User: The target is Asp-hemolysin from Botrytis.

Target sequence: MPGNQLDGYGDWVVLHIINSMMSAQIEIKNVYLKHGKFHEMGNKDAEVSPATVNTYTIAPNTAKDIPSCGRASALYGTEGNVEVWAEGTKICKLFWSDPYSGNNDFQVQDYKMGPDSPYVVAVGDWNRSGGSLGNVHVEIAKKG

Starting binder: MRTARVLVLIRNEDGTVKSLEVIVEDEVVSIDASENRPGAGPYETDNGAIFVEYKNRVYRLER

Computed backbone of the complex, before any changes:
Amino acid sequence: MPGNQLDGYGDWVVLHIINSMMSAQIEIKNVYLKHGKFHEMGNKDAEVSPATVNTYTIAPNTAKDIPSCGRASALYGTEGNVEVWAEGTKICKLFWSDPYSGNNDFQVQDYKMGPDSPYVVAVGDWNRSGGSLGNVHVEIAKKG
Amino acid sequence: MRTARVLVLIRNEDGTVKSLEVIVEDEVVSIDASENRPGAGPYETDNGAIFVEYKNRVYRLER
Repeated sequence: MPGNQLDGYGDWVVLHIINSMMSAQIEIKNVYLKHGKFHEMGNKDAEVSPATVNTYTIAPNTAKDIPSCGRASALYGTEGNVEVWAEGTKICKLFWSDPYSGNNDFQVQDYKMGPDSPYVVAVGDWNRSGGSLGNVHVEIAKKG
Repeated sequence: MRTARVLVLIRNEDGTVKSLEVIVEDEVVSIDASENRPGAGPYETDNGAIFVEYKNRVYRLER
């Protein structure tokens, strides 16, 4: 394709959420997008609303991708959070920030690995340096 | 995904993990379940995977 580069599309993240529980479904809730847009996997031109992402579920032993990127006309990149729920309880909040300029950040919030949580949240590597956060693997497992 | 390779796995009589020796990020690390708070790990999950927390990161154990 001839020289059509959309600056905001270079600031992107894919939350690759892996449900490693044998019987519990993950529900995505309380979706908030401060900057950028969600989109269809593999197609940054196909915008997906936060309301649609807020309906996502992830069946046991499956995974789901939640991609987002900066808007072509805006110099803010993508930043937001989603909550990960199962069995009627909040497991954690996943926060991402991929700004147009500066370092990227990814955090698991509202999660304490301890006796009161029946869940494990494991996060793979992600890119802090400029550019895209990349594909961030987030595995949810149930203690038992 | 962050993984740690298991060198030694010792279990209590009740089947829970007692201690581990693992390779994490090319370092050999010994993990004693009795030194962690209950529920801090190592964690065995409903599908049989074991996870550990090391330096504020969570690793899945592999062979």

All structures and outcomes here reflect computer predictions rather than experiments. What do the binder mutations L9I, T45V and K55R do?

Expert: They are predicted to be harmless but bring no gain, so the parent sequence stays. On strand 4, Val45 keeps threonine's packing against target Ala141 and Lys142 and adds Lys143. Binder positions 9 and 55 make no steady contact before or after.

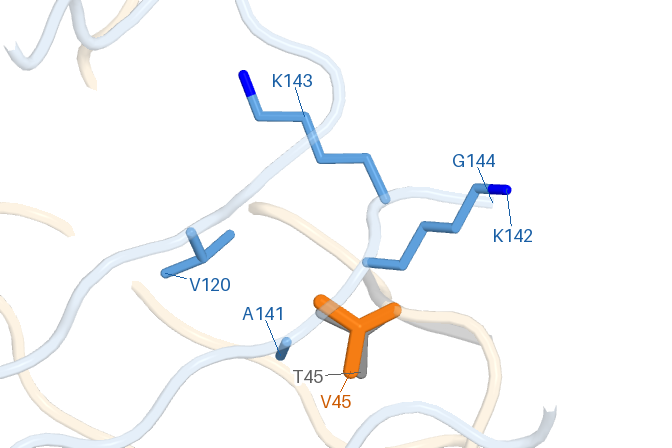
T45V near target Ala141, Lys142 and Lys143, with the old side chain gray, the new one orange and target residues blue. Dashes in these pictures mark polar contacts in a single prediction; the text counts only contacts that most of the models share.

User: What about A40L, G41A and E44D?

Expert: This variant outperforms the parent sequence in silico and replaces it. All three lie on strand 4. Positions 40 and 41 stay off the target, while Asp44 keeps the backbone hydrogen bond to target Gly144.

Elsewhere, binder Asn36 gains packing against target Pro115, and binder Glu53 a hydrogen bond to target Gly114. Binder Arg2 loses contact with target Gly124, as do Tyr43 and Val58 with target Met113. The binder may settle differently, but no single mutation can take credit.

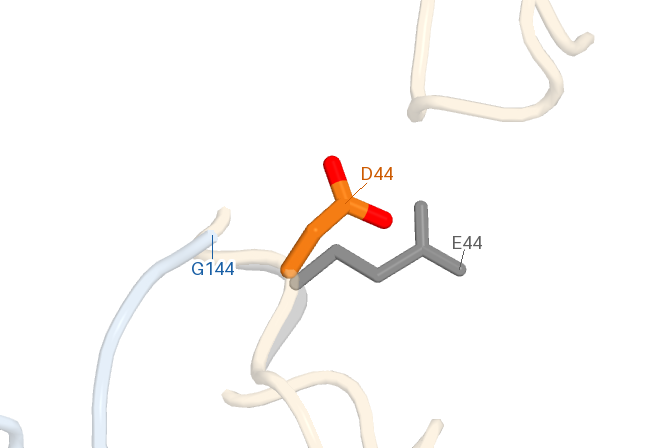
E44D beside target Gly144.

User: And R60L?

Expert: It is predicted to weaken binding greatly. Arg60, on strand 6, forms a salt bridge with target Glu139. With leucine the binder has no reliable placement, suggesting that this charge pair anchors it.

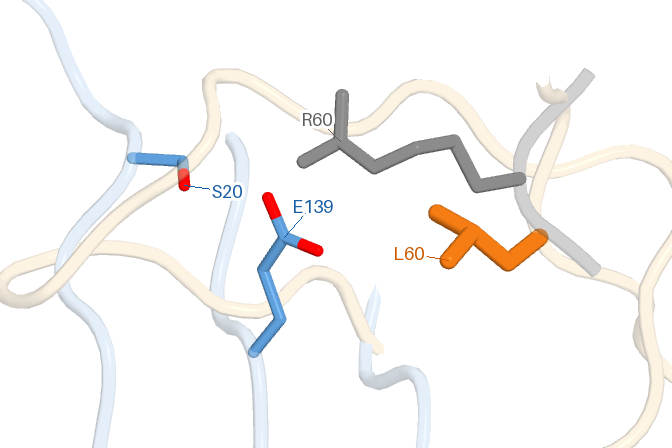
R60L overlaid on the parent pose, near target Ser20 and Glu139.

User: How do Y43H, E53K and R60I fare?

Expert: They are expected to hurt badly, leaving the pose uncertain. In the parent, Tyr43 and Glu53 both hydrogen-bond to the backbone of target Gly114, and Tyr43 also rests against target Val120 and Lys143. Losing Arg60 could alone explain the result.

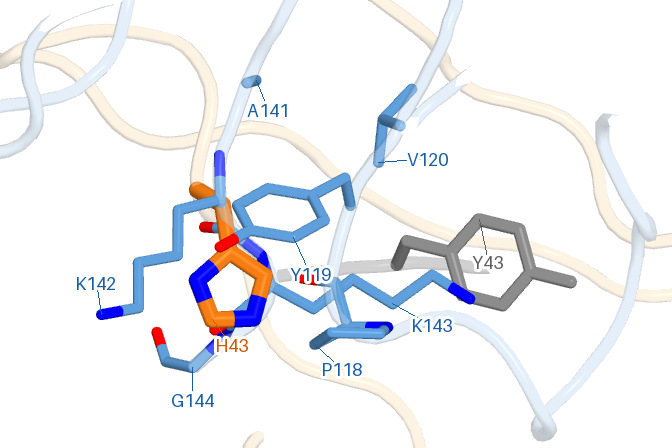
Y43H overlaid on the parent pose, near target Val120 and Lys143.

User: What does E53L do?

Expert: It underperforms the parent sequence by a wide margin in silico. On strand 5, leucine still touches target Met113 but cannot make glutamate's hydrogen bond to Gly114, and binder Asp46 loses contact with target Met21. Packing alone seems insufficient at position 53.

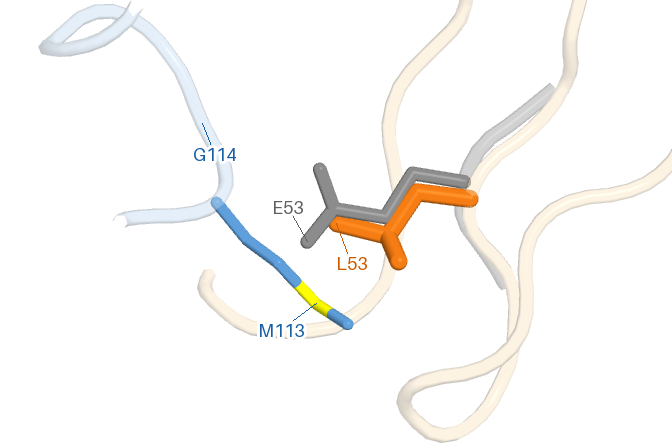
E53L beside target Met113 and Gly114.

User: What about N36L, F51A and E53M?

Expert: The combination is predicted to be very harmful, and no dependable pose emerges. Phe51, on strand 5, covers target Val120, Ala122, Glu139 and Ala141, a patch alanine is probably too small to fill. The contacts of binder Asn36 and Glu53 are also at stake, so blame cannot be assigned.

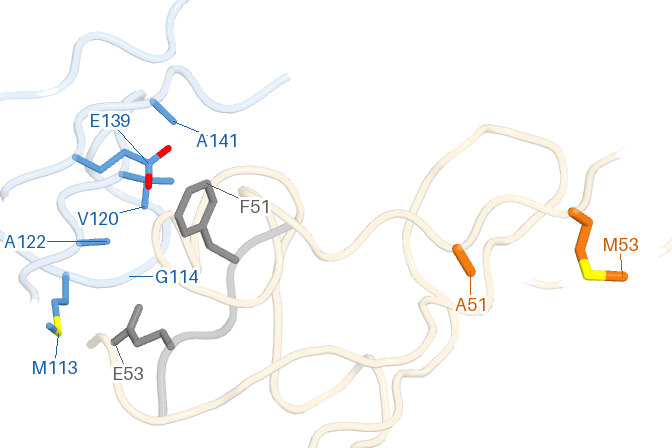
F51A and E53M overlaid on the parent pose, near target Met113, Val120 and Ala122.

User: And E53Y alone?

Expert: Predicted binding weakens sharply, and the binder cannot be placed with confidence. Tyrosine presumably fails to reproduce glutamate's fit against target Met113 and Gly114.

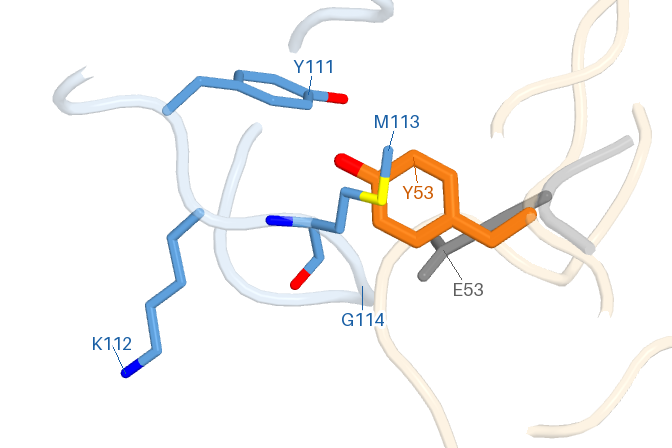
E53Y overlaid on the parent pose, near target Met113 and Gly114.

User: What happens with D44M?

Expert: It is expected to hurt greatly. Methionine retains the backbone bond to target Gly144, and only binder Asn36's contact with target Pro115 disappears. The contacts do not readily explain so large a drop.

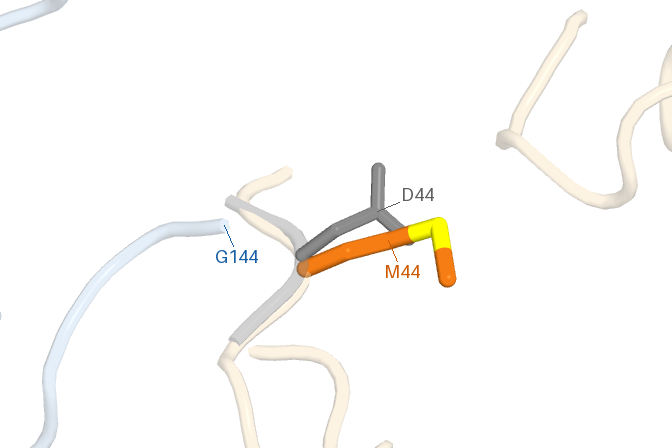
D44M beside target Gly144.

User: How about a step with D44N, D46F and E53Y?

Expert: It severely underperforms in silico, with no settled pose. The binder's loop residue Asp46 normally nestles against target Met21 and Met22 and hydrogen-bonds to the backbones of Met22 and Lys142. Phenylalanine may suit that site poorly, but E53Y is already damaging alone.

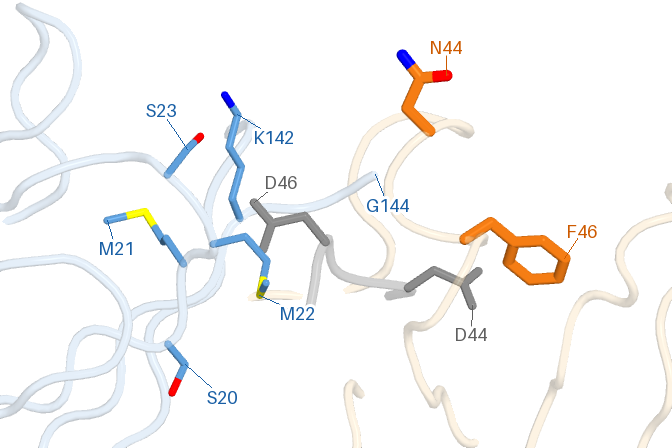
D46F and D44N overlaid on the parent pose, near target Met22, Lys142 and Gly144.

User: And E53F?

Expert: It is predicted to weaken binding, though less than leucine or tyrosine. Phenylalanine keeps the contact with target Met113 without the Gly114 bond, and binder Asn36 leaves target Pro115. All three replacements suggest that glutamate's polar contact matters, but why this one costs less is unclear.

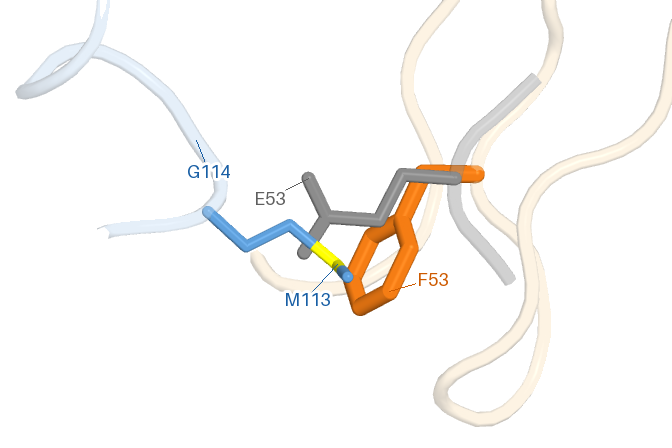
E53F beside target Met113 and Gly114.

User: What do N36Q, D44G and F51L do?

Expert: Together they are predicted to be highly harmful, and the docking becomes uncertain. Glycine may loosen the strand that bonds to target Gly144, leucine offers target Val120 and Ala122 less surface, and glutamine may fit target Pro115 differently. These effects cannot be separated.

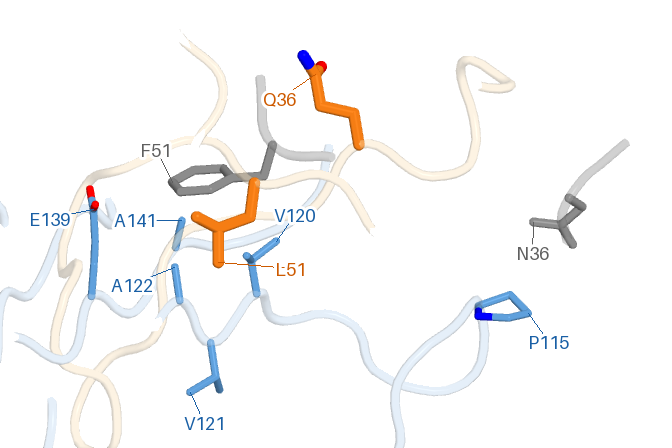
N36Q and F51L overlaid on the parent pose, near target Pro115, Val120 and Ala122.

User: What about N36M, T45N and N47T?

Expert: This step is expected to hurt substantially and yields no trustworthy pose. In the parent, Asn36 touches target Pro115, Thr45 meets target Ala141 and Lys142, and loop residue Asn47 hydrogen-bonds to the backbone of target Ser20. Altered reach or polarity could disturb any of these.

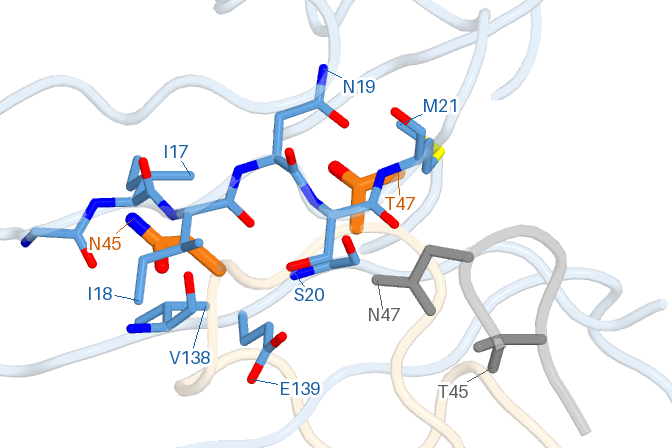
T45N and N47T overlaid on the parent pose, near target Ser20, Met21 and Glu139.

User: And P42F?

Expert: It is predicted to strengthen binding and joins the parent sequence. Neither residue at position 42 steadily touches the target. However, binder Pro38 now lies against target Met113 and Gly114, while binder Asn36 releases target Pro115. Removing proline's backbone constraint from strand 4 may let the preceding loop shift.

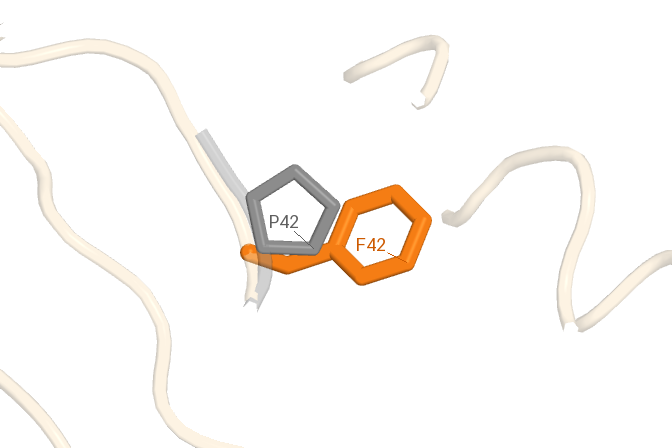
P42F, with no target residue close enough to draw.

User: How do D44E, N47Y and F51L compare?

Expert: They underperform the new parent sequence heavily in silico. Glu44 keeps the backbone bond to target Gly144. Tyr47 still touches target Ser20 and Met22 but loses the Ser20 hydrogen bond, and Leu51 retains only target Val120 from phenylalanine's patch. Binder Tyr43, Thr45 and Asp46 also lose some packing, while Val58 gains target Val120. The lost bond and reduced coverage are both plausible causes.

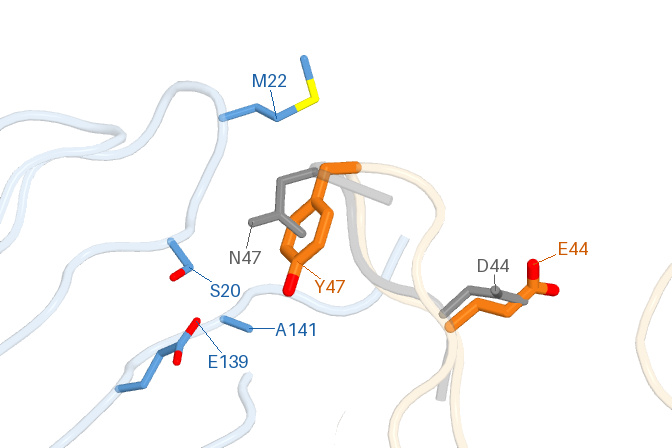
N47Y and D44E, with target Ser20, Met22, Glu139 and Ala141.

User: What does E35S do?

Expert: It is predicted to be harmless, without a benefit, and is not kept. Neither side chain at this loop position steadily engages the target.

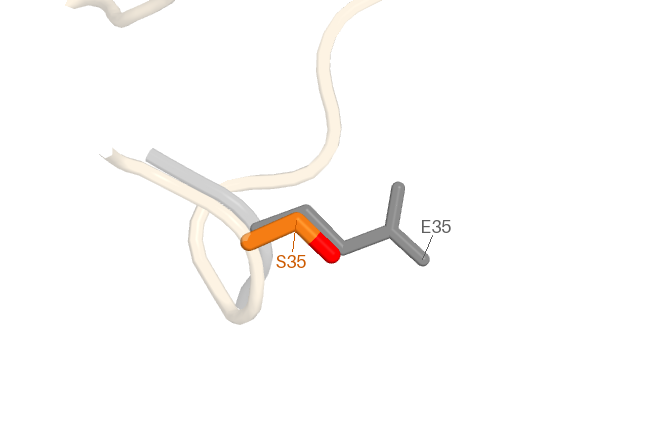
E35S, with no target residue within drawing range.

User: And R2I, R37K and R60A?

Expert: Binding is predicted to weaken drastically, with no clear placement. The mutations remove Arg2's salt bridge to target Asp125 and Arg60's to target Glu139, a likely cause. Arg2 also bonds to the backbone of target Val123 in the parent, whereas Arg37 only grazes target Gly114 and Pro115.

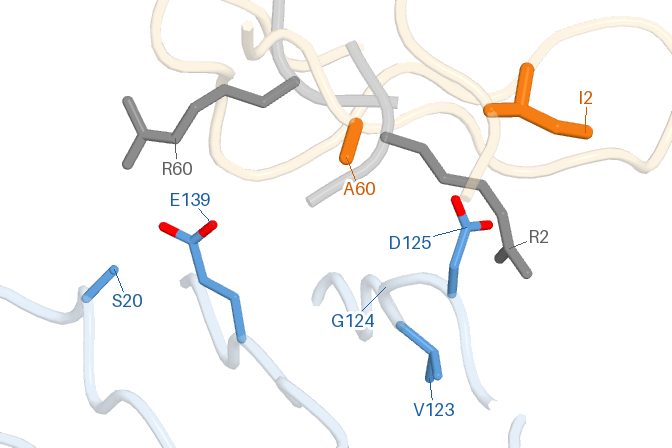
R2I and R60A overlaid on the parent pose, near target Val123, Asp125 and Glu139.

User: What about P38N, N47Q and F51P?

Expert: They are expected to hurt severely, leaving the pose unresolved. Proline at 51 removes the aromatic ring and may distort strand 5. Pro38's packing against target Met113 and Gly114 and Asn47's bond to target Ser20 may suffer too.

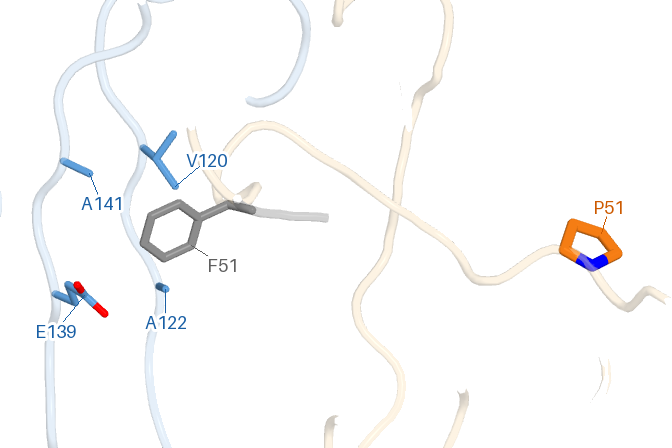
F51P overlaid on the parent pose, near target Val120, Ala122, Glu139 and Ala141.

User: How does A33K fare?

Expert: It roughly matches the parent sequence in silico and is not carried forward. This loop position makes no lasting target contact as alanine or lysine.

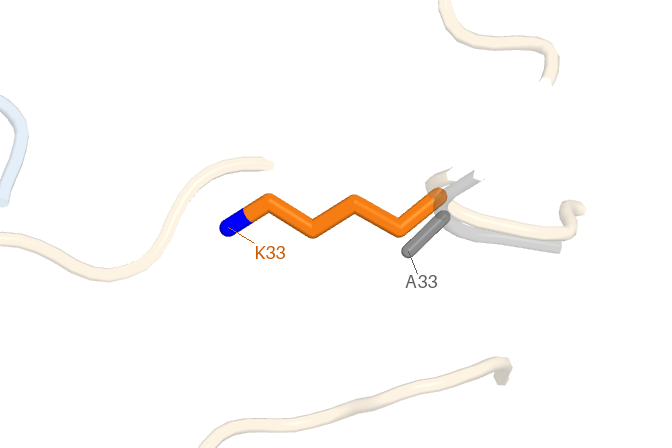
A33K, with no target residue near enough to show.

User: And D46Q, E53R and R60A?

Expert: They are predicted to be very harmful. Gln46 holds on to target Lys142 but loses Met21, Met22 and Gly144. Arg53 gives up target Met113 and Gly114, and Ala60 cannot pair with target Glu139. Binder Pro38's packing and Tyr43's hydrogen bond also vanish, so the damage probably has several sources.

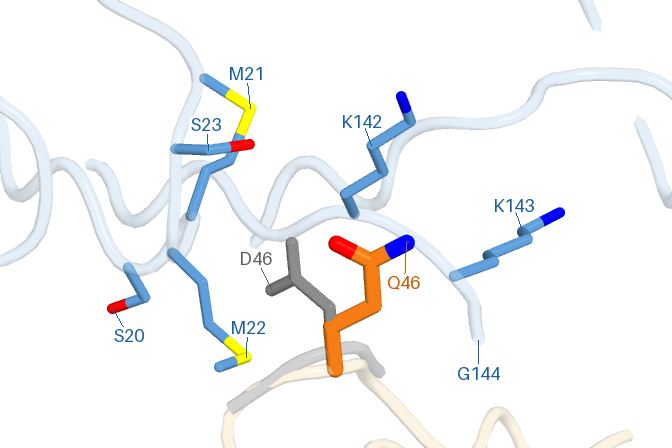
D46Q near target Met21, Met22, Lys142 and Gly144.

User: Which design is best overall?

Expert: The one carrying A40L, G41A, P42F and E44D, which far outperforms the start in silico and has a confidently predicted interface: MRTARVLVLIRNEDGTVKSLEVIVEDEVVSIDASENRPGLAFYDTDNGAIFVEYKNRVYRLER

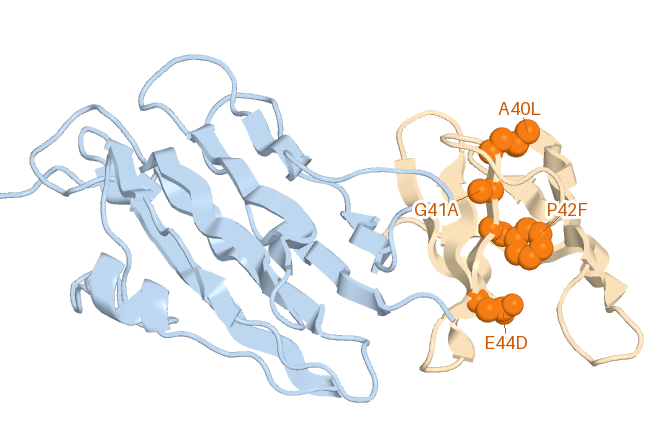
The final complex, with the target pale blue, the binder pale orange and the mutated side chains as orange spheres.

User: What does this target want from a binder?

Expert: The predictions favor arginine at binder position 60 to pair with target Glu139, glutamate at 53 to meet target Met113 and Gly114, and aspartate over methionine at 44, beside target Gly144. Single mutations support each preference.

Combined mutations suggest, less firmly, an aromatic Phe51 over target Val120, Ala122 and Ala141, a positive Arg2 by target Asp125, and a hydrogen-bonding Tyr43 at target Gly114. They also point to a compact residue at 45 and to short, polar Asp46 and Asn47 against the target's Ser20 to Met22 loop.

The predictions disfavor trading these salt bridges and hydrogen bonds for hydrophobic bulk, or shrinking Phe51. They favor keeping those contacts and adjusting strand 4, where phenylalanine in place of Pro42 appears to help indirectly.